Nanobody variants against 7-cyano-7-deazaguanine synthase

Target, a Flavobacteriales 7-cyano-7-deazaguanine synthase: MKDYVLILASGGIDSTACIQFYKNLDFNIETLFIDYGQVSKYQELKAVKLITDFYNIKLRVIKINITKKEIGEITGRNAFFIFTALMSFYNDRGLIALGIHYGTSYYDCSTDFVNNVQKIIDKYSGETIKISAPFIKFNKKEIYEYCSLEKVPIHLCYSCELGKKQPCGQCLTCKDLELIYASTNK

Starting nanobody: QVQLQESGGGLVQAGGSLRLSCAASGTSSSIKSMGWYRQAPGKQREWVAGINSEGSTIYADFVKGRFTISRDNAKNTVFLQMNSLKPEDTAVYYCNRFPPSDYGVEPPWGKGTQVTVSS

Here is the predicted structure of the unmutated complex.
Amino acid sequence: MKDYVLILASGGIDSTACIQFYKNLDFNIETLFIDYGQVSKYQELKAVKLITDFYNIKLRVIKINITKKEIGEITGRNAFFIFTALMSFYNDRGLIALGIHYGTSYYDCSTDFVNNVQKIIDKYSGETIKISAPFIKFNKKEIYEYCSLEKVPIHLCYSCELGKKQPCGQCLTCKDLELIYASTNK
Amino acid sequence: QVQLQESGGGLVQAGGSLRLSCAASGTSSSIKSMGWYRQAPGKQREWVAGINSEGSTIYADFVKGRFTISRDNAKNTVFLQMNSLKPEDTAVYYCNRFPPSDYGVEPPWGKGTQVTVSS
């Protein structure tokens, strides 16, 4: 029986790198996309569908209506994602994986956050469900280099925070990608 | 189950060369993507180089062409050729999956091999 992982998929490069990582480990992979009313939800879902079709893996979609529509950091977002995944976790054991990485100032992208949330989950699951963040010690450039090495389909990914059909060039994510493309395409 | 053994470190003067080896045992198949990592005293372990099962390679920026990762899949062995060594390359060097994971799917870290570069 293959080990099981539920991957929180956003349609971005980081979560798609996680899919490739667990594919290489021969895991039974399911993906979860959460529509919580984010500005980019349509473009993100489109990307996730293309990516999951590419990998021939299952996609589950959960919609939770949040009346506030805000751009940028949302307090508690990764904790919300993890516990939503936990509540919908069908297996008695396995991994909940997300593509958080080094180089942000956000608490919910830190090893301390992962360790603290893991302690809570262990009380509920009896230590059978683990949070996995294989890229937590990698910066964005190193994740891009992994994707290049493993031929991750970056062209299917969507990363713009403003939800535009074309990358906006103005959000932090678009600016980070422009710098990475400039440094790696020379 | 899978066990990793690093070797080939030592004391070398700046500008010198060393060749590190990493042997994997306790598995019937090659680990697909492998990496070299290093840890200097008081610092966190950092990635150095990666290689996939087909032999494609990628390097951290600080390598700047000085190191070459390679593998012999038949012997389940990964190598790191280090040229033009600098004192700042002084560290314990480790191999593992690229990227590593702590959740029971990653081989335990080996003891590593010490590289010391004197000026």

The site on the target includes helix residues Phe21, Leu25, Glu145, Tyr146, Leu149 and Glu150, a strand at Lys130 to Ser132, and loop residues Phe27, Phe135 and Phe138. Numbering is sequential along each chain, not by an antibody scheme. All structures and binding effects here are computed predictions, not measurements.

Each variant is built on and compared with the parent sequence, the best design up to that point. Swapped residues always belong to the binder, and the residues they contact belong to the target.

Ser33Asp in CDR1 is paired with Asn52Ser in CDR2. Ser33 hydrogen-bonds to target Glu150, while Asn52 rests on Leu149 and bonds to its backbone. Predicted affinity is greatly diminished, and no reliable pose emerges. Aspartate may repel Glu150, and serine may be too short to reach Leu149.

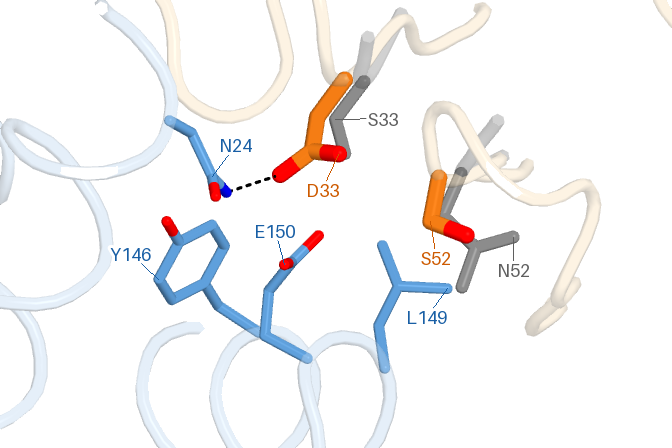
Ser33Asp and Asn52Ser near target Asn24, Tyr146, Leu149 and Glu150, with old side chains gray, new ones orange and target residues blue. In every panel, a dashed line is a polar contact in that particular model; some don't hold up in repeat predictions, and the text doesn't count them.

Pro100Val changes a CDR3 proline that only grazes target Pro134. The short version is that binding is likely better. Valine makes no lasting contact itself, but binder Ser101 gains a hydrogen bond to the Pro134 backbone, and Tyr103 gains a backbone bond to Ser132 and packing on Thr111. Some packing on Asn24, Phe21 and Ser132 is lost. Removing the rigid proline probably lets the loop settle against the target. This becomes the parent sequence.

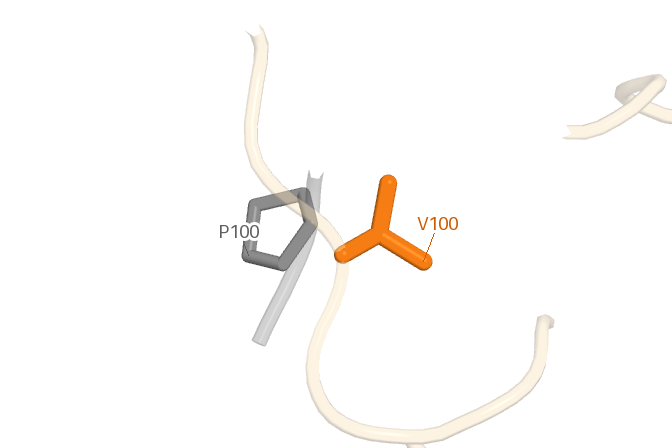
Pro100Val, with no target residue near enough to be drawn.

Ser33Pro and Ser101Pro replace the serines bonded to target Glu150 and the Pro134 backbone. Together they are a large setback for predicted binding. Both bonds go, Pro101 shifts onto Phe21, and binder Tyr103 loses its hold on Ala133 and Ile136. Proline cannot donate a hydrogen bond, and either swap may distort its loop.

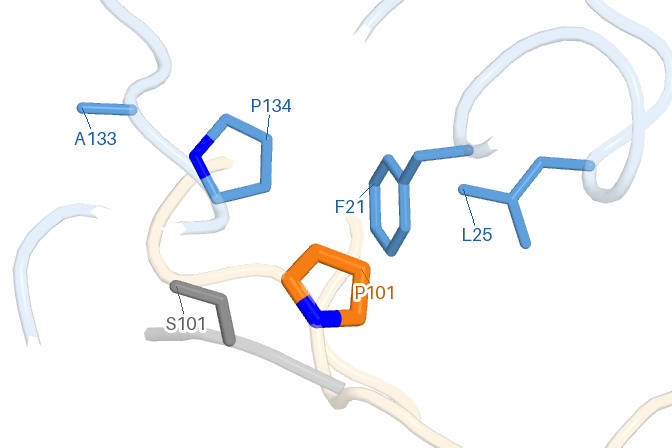
Ser101Pro with target Phe21, Leu25, Ala133 and Pro134.

Thr57Gln and Asp102Asn change a CDR2 residue that skims target Leu149 and a CDR3 residue salt-bridged to Lys137. The binding outlook is likely negative. Gln57 stays peripheral, Asn102 hardly reaches Lys137, and binder Ser101 and Tyr103 lose hydrogen bonds to Pro134 and Asn115. Disturbing these neighbours may matter more than losing the charge.

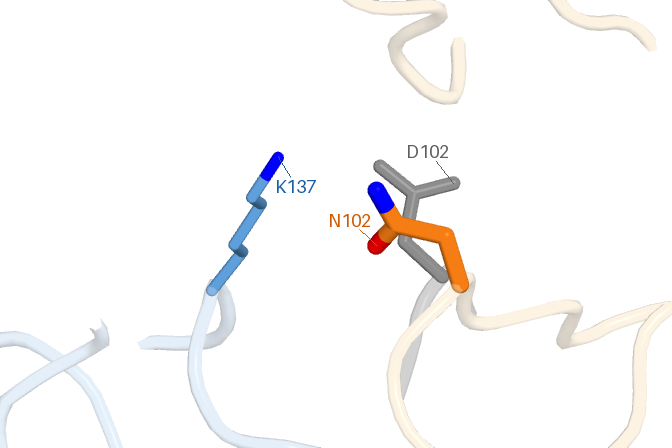
Asp102Asn beside target Lys137.

The next variant combines Ser30Arg, Ile58Leu, Pro99Ile and Asp102Gly. Ser30 has no regular partner, Ile58 lies on target Glu145 and Leu149, Pro99 sits against Phe21 and Tyr146, and Asp102 pairs with Lys137. Affinity is estimated to be far below the parent's, and the binder cannot be placed with confidence. Pro99 is one suspect, since its compact ring seems to suit the target's aromatic cluster.

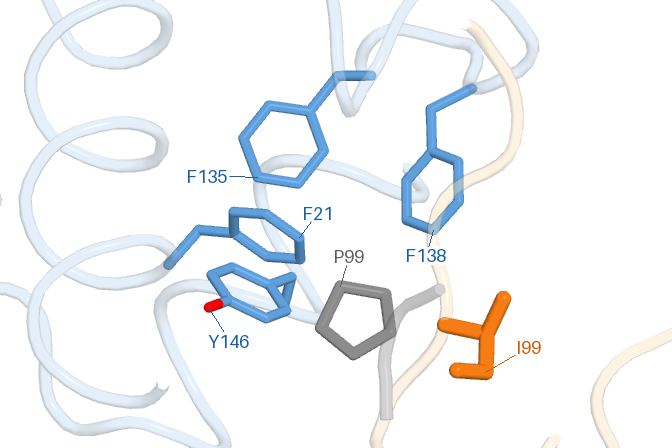
Pro99Ile among target Phe21, Phe135, Phe138 and Tyr146.

Ser29Phe, Ser33Thr, Pro99Ile and Asp102Pro alter a serine away from the interface and the partners of target Glu150, Phe21/Tyr146 and Lys137, respectively. Against the parent, this set is predicted to bind much worse, again without a dependable pose. Pro99Ile is shared with the previous variant, which adds suspicion without isolating it.

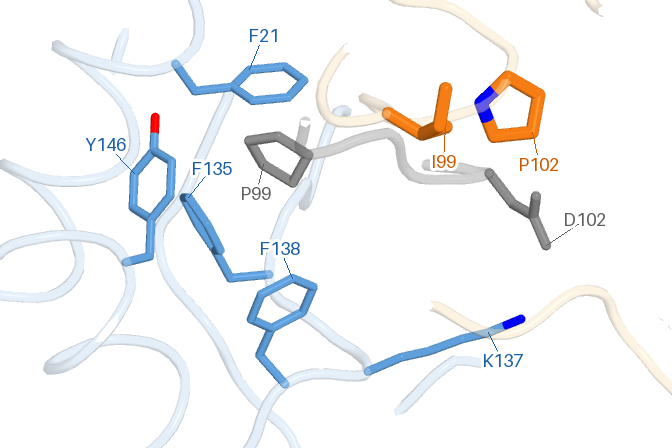
Pro99Ile and Asp102Pro laid onto the parent's pose, with target Phe21, Phe135, Lys137, Phe138 and Tyr146.

Ser56Val, Ser101Thr, Tyr103Ser and Gly104Arg come together. Ser56 brushes target Leu149, Ser101 bonds to Pro134, and Gly104 lightly meets Tyr22 and Ser132. Tyr103 packs against Thr111, Val114, Asn115, Ala133 and Ile136, with hydrogen bonds to Asn115, Ser132 and Ala133. Modelled affinity falls sharply. Val56, Thr101 and Arg104 pack on Leu149, Pro134 and Lys130, but Ser103 holds nothing and the bond from position 101 is gone. Losing the broad tyrosine ring is probably the main cost.

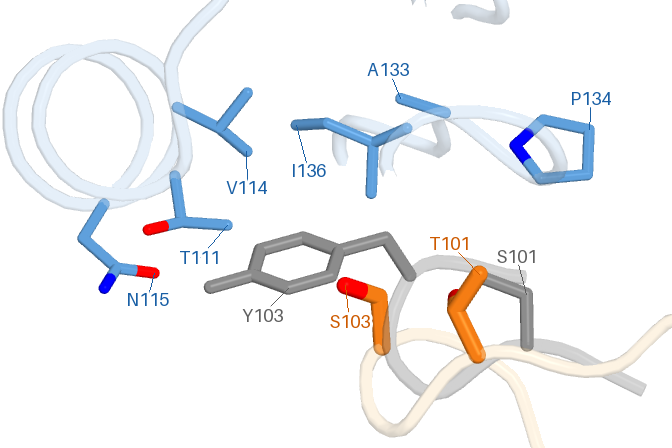
Tyr103Ser and Ser101Thr with target Thr111, Val114, Asn115, Ala133, Pro134 and Ile136.

Asp102Trp, on its own, replaces the partner of target Lys137. In short, binding is likely worse. Tryptophan only skims Ser132, Ala133 and Pro134, while binder Tyr103 loses its backbone bond with Ala133 and Val105 leaves Leu25. The bulky ring seems to unsettle the loop without finding a pocket.

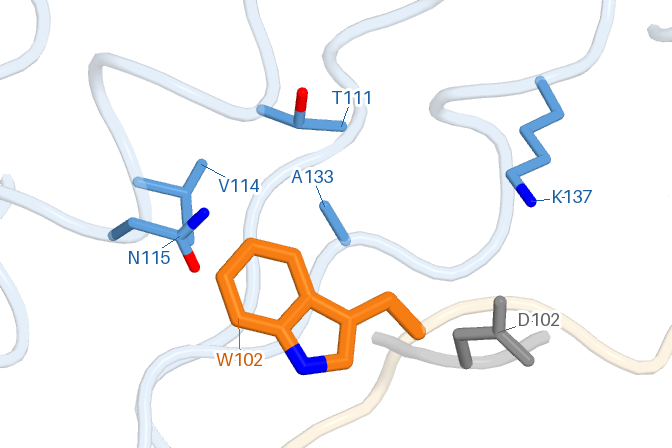
Asp102Trp with target Thr111, Val114, Asn115, Ala133 and Lys137.

Thr57Ile, Ile58Lys, Phe98Leu and Gly104Gln span two loops. Ile58 and Phe98 both press on target Leu149, Ile58 also on Glu145, while Thr57 and Gly104 make only glancing contacts. The combination is a major setback for expected binding and yields no credible pose. Lysine's charge may sit poorly against Leu149, though the other swaps could contribute.

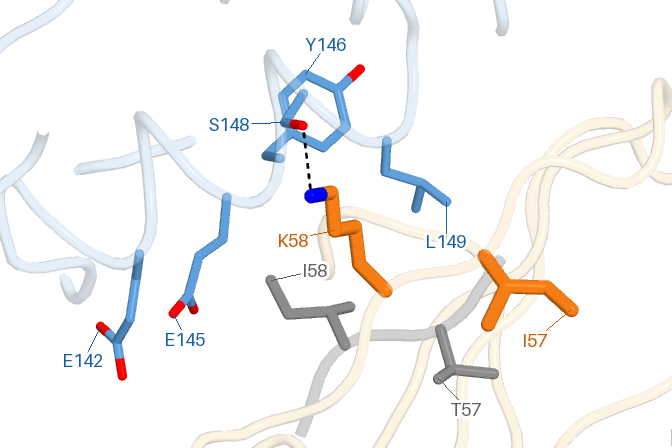
Ile58Lys and Thr57Ile with target Glu142, Glu145, Tyr146, Ser148 and Leu149.

Ile51Tyr, Glu54Ile, Thr57Lys and Ser101Gly follow. Ile51 has no stable contact, Glu54 forms a salt bridge with target Lys151, Thr57 brushes Leu149, and Ser101 bonds to Pro134. The predicted outlook is strongly negative, with no trustworthy pose. Two polar contacts are removed and CDR2 is heavily rewritten, so the cause cannot be assigned.

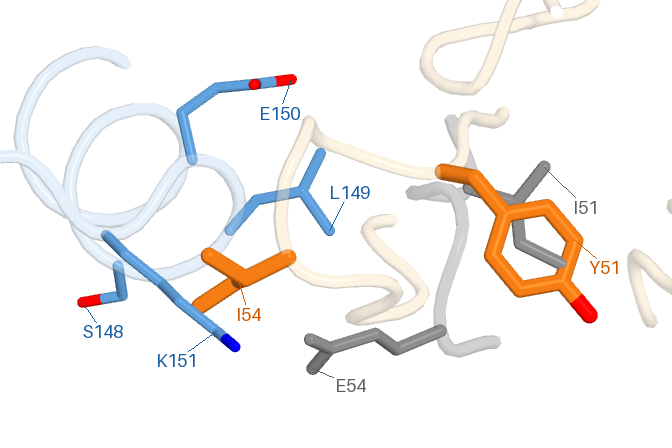
Glu54Ile and Ile51Tyr laid onto the parent's pose, with target Ser148, Leu149, Glu150 and Lys151.

Phe98Leu and Asp102Gly replace the ring on target Leu149 and the charge facing Lys137. Affinity is estimated to be close to the parent's, and the parent is kept. Leu98 packs on Tyr146 and Gly102 has no steady partner, while binder Pro99 gains Pro134 and Ser101 bonds to the Ala133 backbone. The salt bridge thus looks dispensable, perhaps because glycine lets the loop compensate.

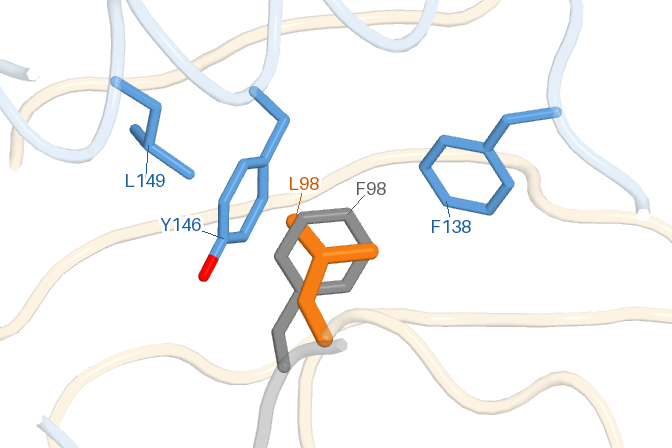
Phe98Leu with target Phe138, Tyr146 and Leu149.

Thr57Ile alone changes the residue at the edge of target Leu149. It is computed to bind about as well as the parent, which stays. Isoleucine makes the same faint contact, suggesting that this position contributes little and that this swap did not by itself cause the earlier loss.

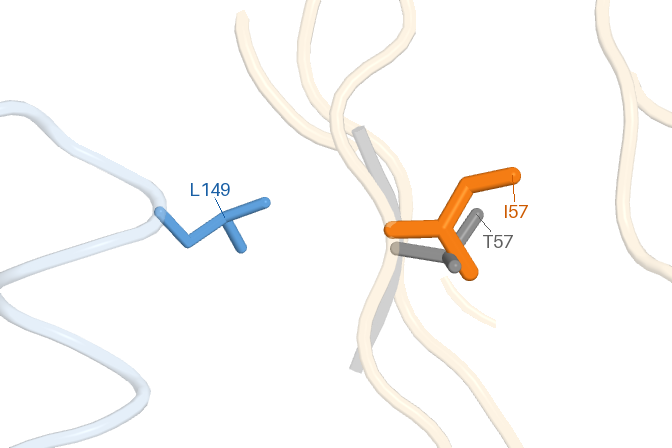
Thr57Ile beside target Leu149.

Thr57Met is paired with Ser101Trp, replacing that faint Leu149 contact and the hydrogen bond to target Pro134. Predicted affinity drops steeply. The pose moves, Trp101 merely grazes Ala133 and Pro134, and binder Tyr103 loses Thr111 and both backbone bonds. Met57 remains marginal, so the likelier cause is tryptophan prying the loop off the target.

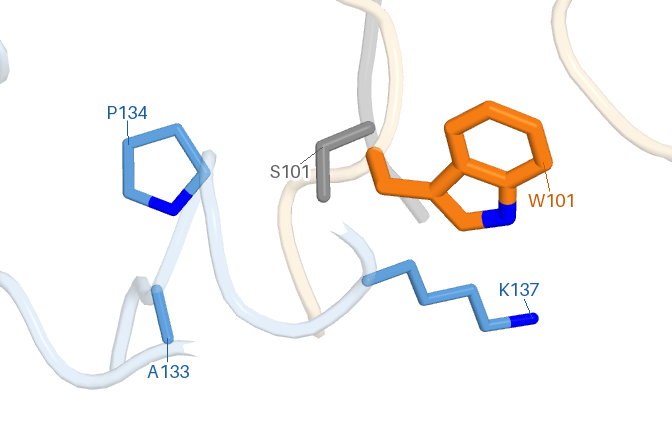
Ser101Trp with target Ala133, Pro134 and Lys137.

Lys32Glu, Ile58Tyr, Ser101Gly and Tyr103Arg alter a light touch on target Asn24, the packing on Glu145 and Leu149, the Pro134 bond and the tyrosine's broad contacts. Binding is likely much worse. In a shifted pose, Tyr58 adds Ser148 and binder Asp102 trades Lys137 for Ser132 and Ala133, while Glu32 and Gly101 hardly engage. Arg103 still bonds to Asn115 but packs only on Gln118, suggesting that a flexible charged chain cannot replace the ring.

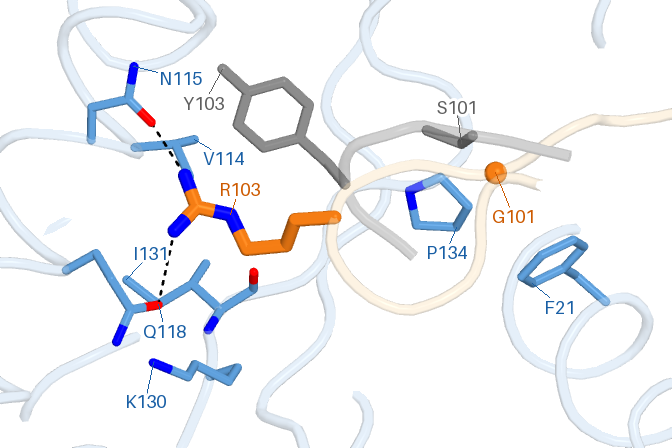
Tyr103Arg and Ser101Gly with target Phe21, Val114, Asn115, Gln118, Lys130, Ile131 and Pro134.

Ser33Ile and Ile58Val change the hydrogen bond to target Glu150 and the packing on Glu145 and Leu149. The pair is a large improvement for predicted binding. Ile33 packs on Glu150, and Val58 keeps both partners. Binder Asn52 now bonds to Glu150, and framework Tyr37 and Trp47 gain Phe138 and Glu145, although Glu54 loses Lys151. A fuller side chain at 33 and a smaller one at 58 may seat the binder more snugly on this helix, but their shares are unknown. This becomes the parent sequence.

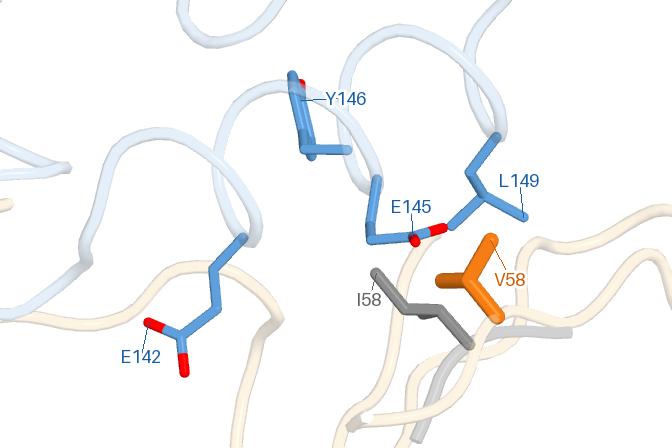
Ile58Val with target Glu142, Glu145, Tyr146 and Leu149.

Ser56Ile and Tyr103Thr replace a serine skimming target Leu149 and the tyrosine spanning Thr111, Val114, Asn115, Ala133 and Ile136. The outlook for binding is likely very negative. Ile56 packs on Leu149, but Thr103 barely reaches Leu95 and Ser132, and the contacts just gained by binder Tyr37, Trp47 and Asn52 disappear. Again, the missing ring is a plausible cause.

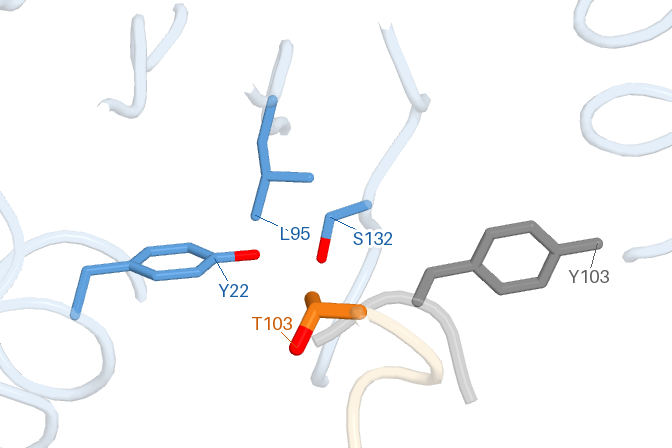
Tyr103Thr with target Tyr22, Leu95 and Ser132, the old binder laid onto the new pose.

Asn52Ile, Phe98Leu, Val100Leu and Val105Met are made together. Asn52 bonds to target Leu149 and Glu150, Phe98 contacts Phe138, Tyr146 and Leu149, Val100 grazes Pro134 and Phe138, and Val105 rests on Phe27. Estimated affinity is far lower than the parent's, and no convincing pose is found. Isoleucine cannot make the asparagine's hydrogen bonds, which may explain part of the loss.

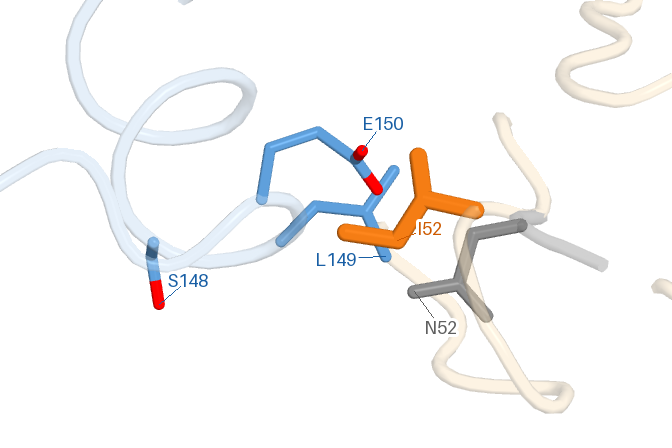
Asn52Ile laid onto the parent's pose, with target Ser148, Leu149 and Glu150.

Phe98Met, Val100Ala, Asp102Gly and Pro107Ile all fall in CDR3. Phe98 lies on target Phe138, Tyr146 and Leu149, Val100 is marginal, Asp102 pairs with Lys137, and Pro107 has no regular partner. This variant is predicted to bind better than the parent and replaces it. Met98 keeps Phe138 and Tyr146, while the other new residues touch little or nothing. Binder Lys32 gains Asn24 and a salt bridge with Glu150, and Ile33 reaches Tyr146. Binder Tyr37, Arg97 and Ser101 lose contacts with Phe138, Leu25 and Ala133. A slimmer, more flexible CDR3 may let CDR1 approach, though no single swap can be credited.

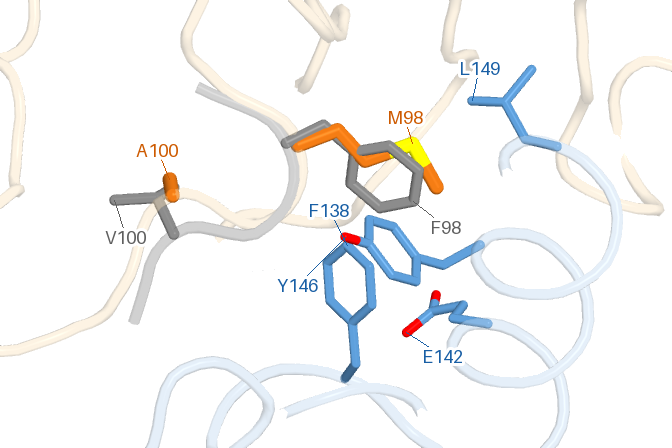
Phe98Met and Val100Ala with target Phe138, Glu142, Tyr146 and Leu149.

That variant is the best overall, with a confidently modelled interface and far better predicted binding than the start. It carries Ser33Ile, Ile58Val, Phe98Met, Pro100Ala, Asp102Gly and Pro107Ile.

Final nanobody: QVQLQESGGGLVQAGGSLRLSCAASGTSSSIKIMGWYRQAPGKQREWVAGINSEGSTVYADFVKGRFTISRDNAKNTVFLQMNSLKPEDTAVYYCNRMPASGYGVEIPWGKGTQVTVSS

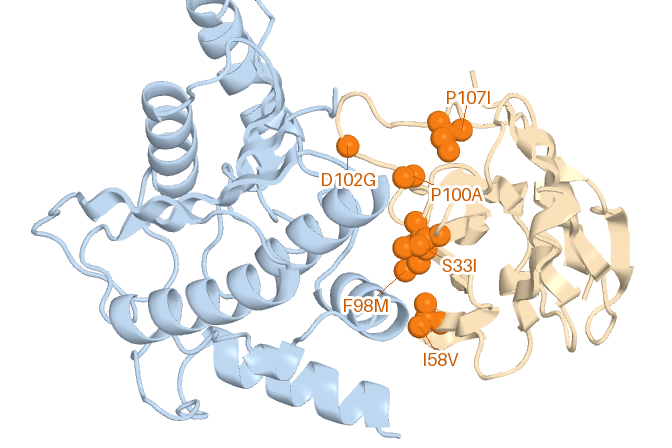
The final complex, target pale blue and binder pale orange, with side chains that differ from the start as orange spheres.

For this target, the predictions favor nonpolar packing bordered by a few polar contacts. Binder Pro99 sits among target Phe21, Pro134, Phe135, Phe138 and Tyr146, supported by a hydrophobic residue at 98 and by Val105 on Phe21, Leu25 and Phe27. Along the target helix bearing Glu145 to Glu150, they favor branched nonpolar Ile33 and Val58, Asn52 for hydrogen bonds and positive Lys32 opposite Glu150, with framework Trp47 packed alongside. They also favor small Ser101 against Pro134 and aromatic Tyr103, which in the final model lies on target Leu95, Lys130 and Ser132.

The predictions argue against proline at binder position 100 and tryptophan at 102, where small residues serve and the Lys137 salt bridge appears optional. Position 57 seems to offer little. Every variant replacing Asn52, Pro99, Ser101 or Tyr103 is predicted to bind much worse, so these are best kept, although each was only ever changed alongside other residues.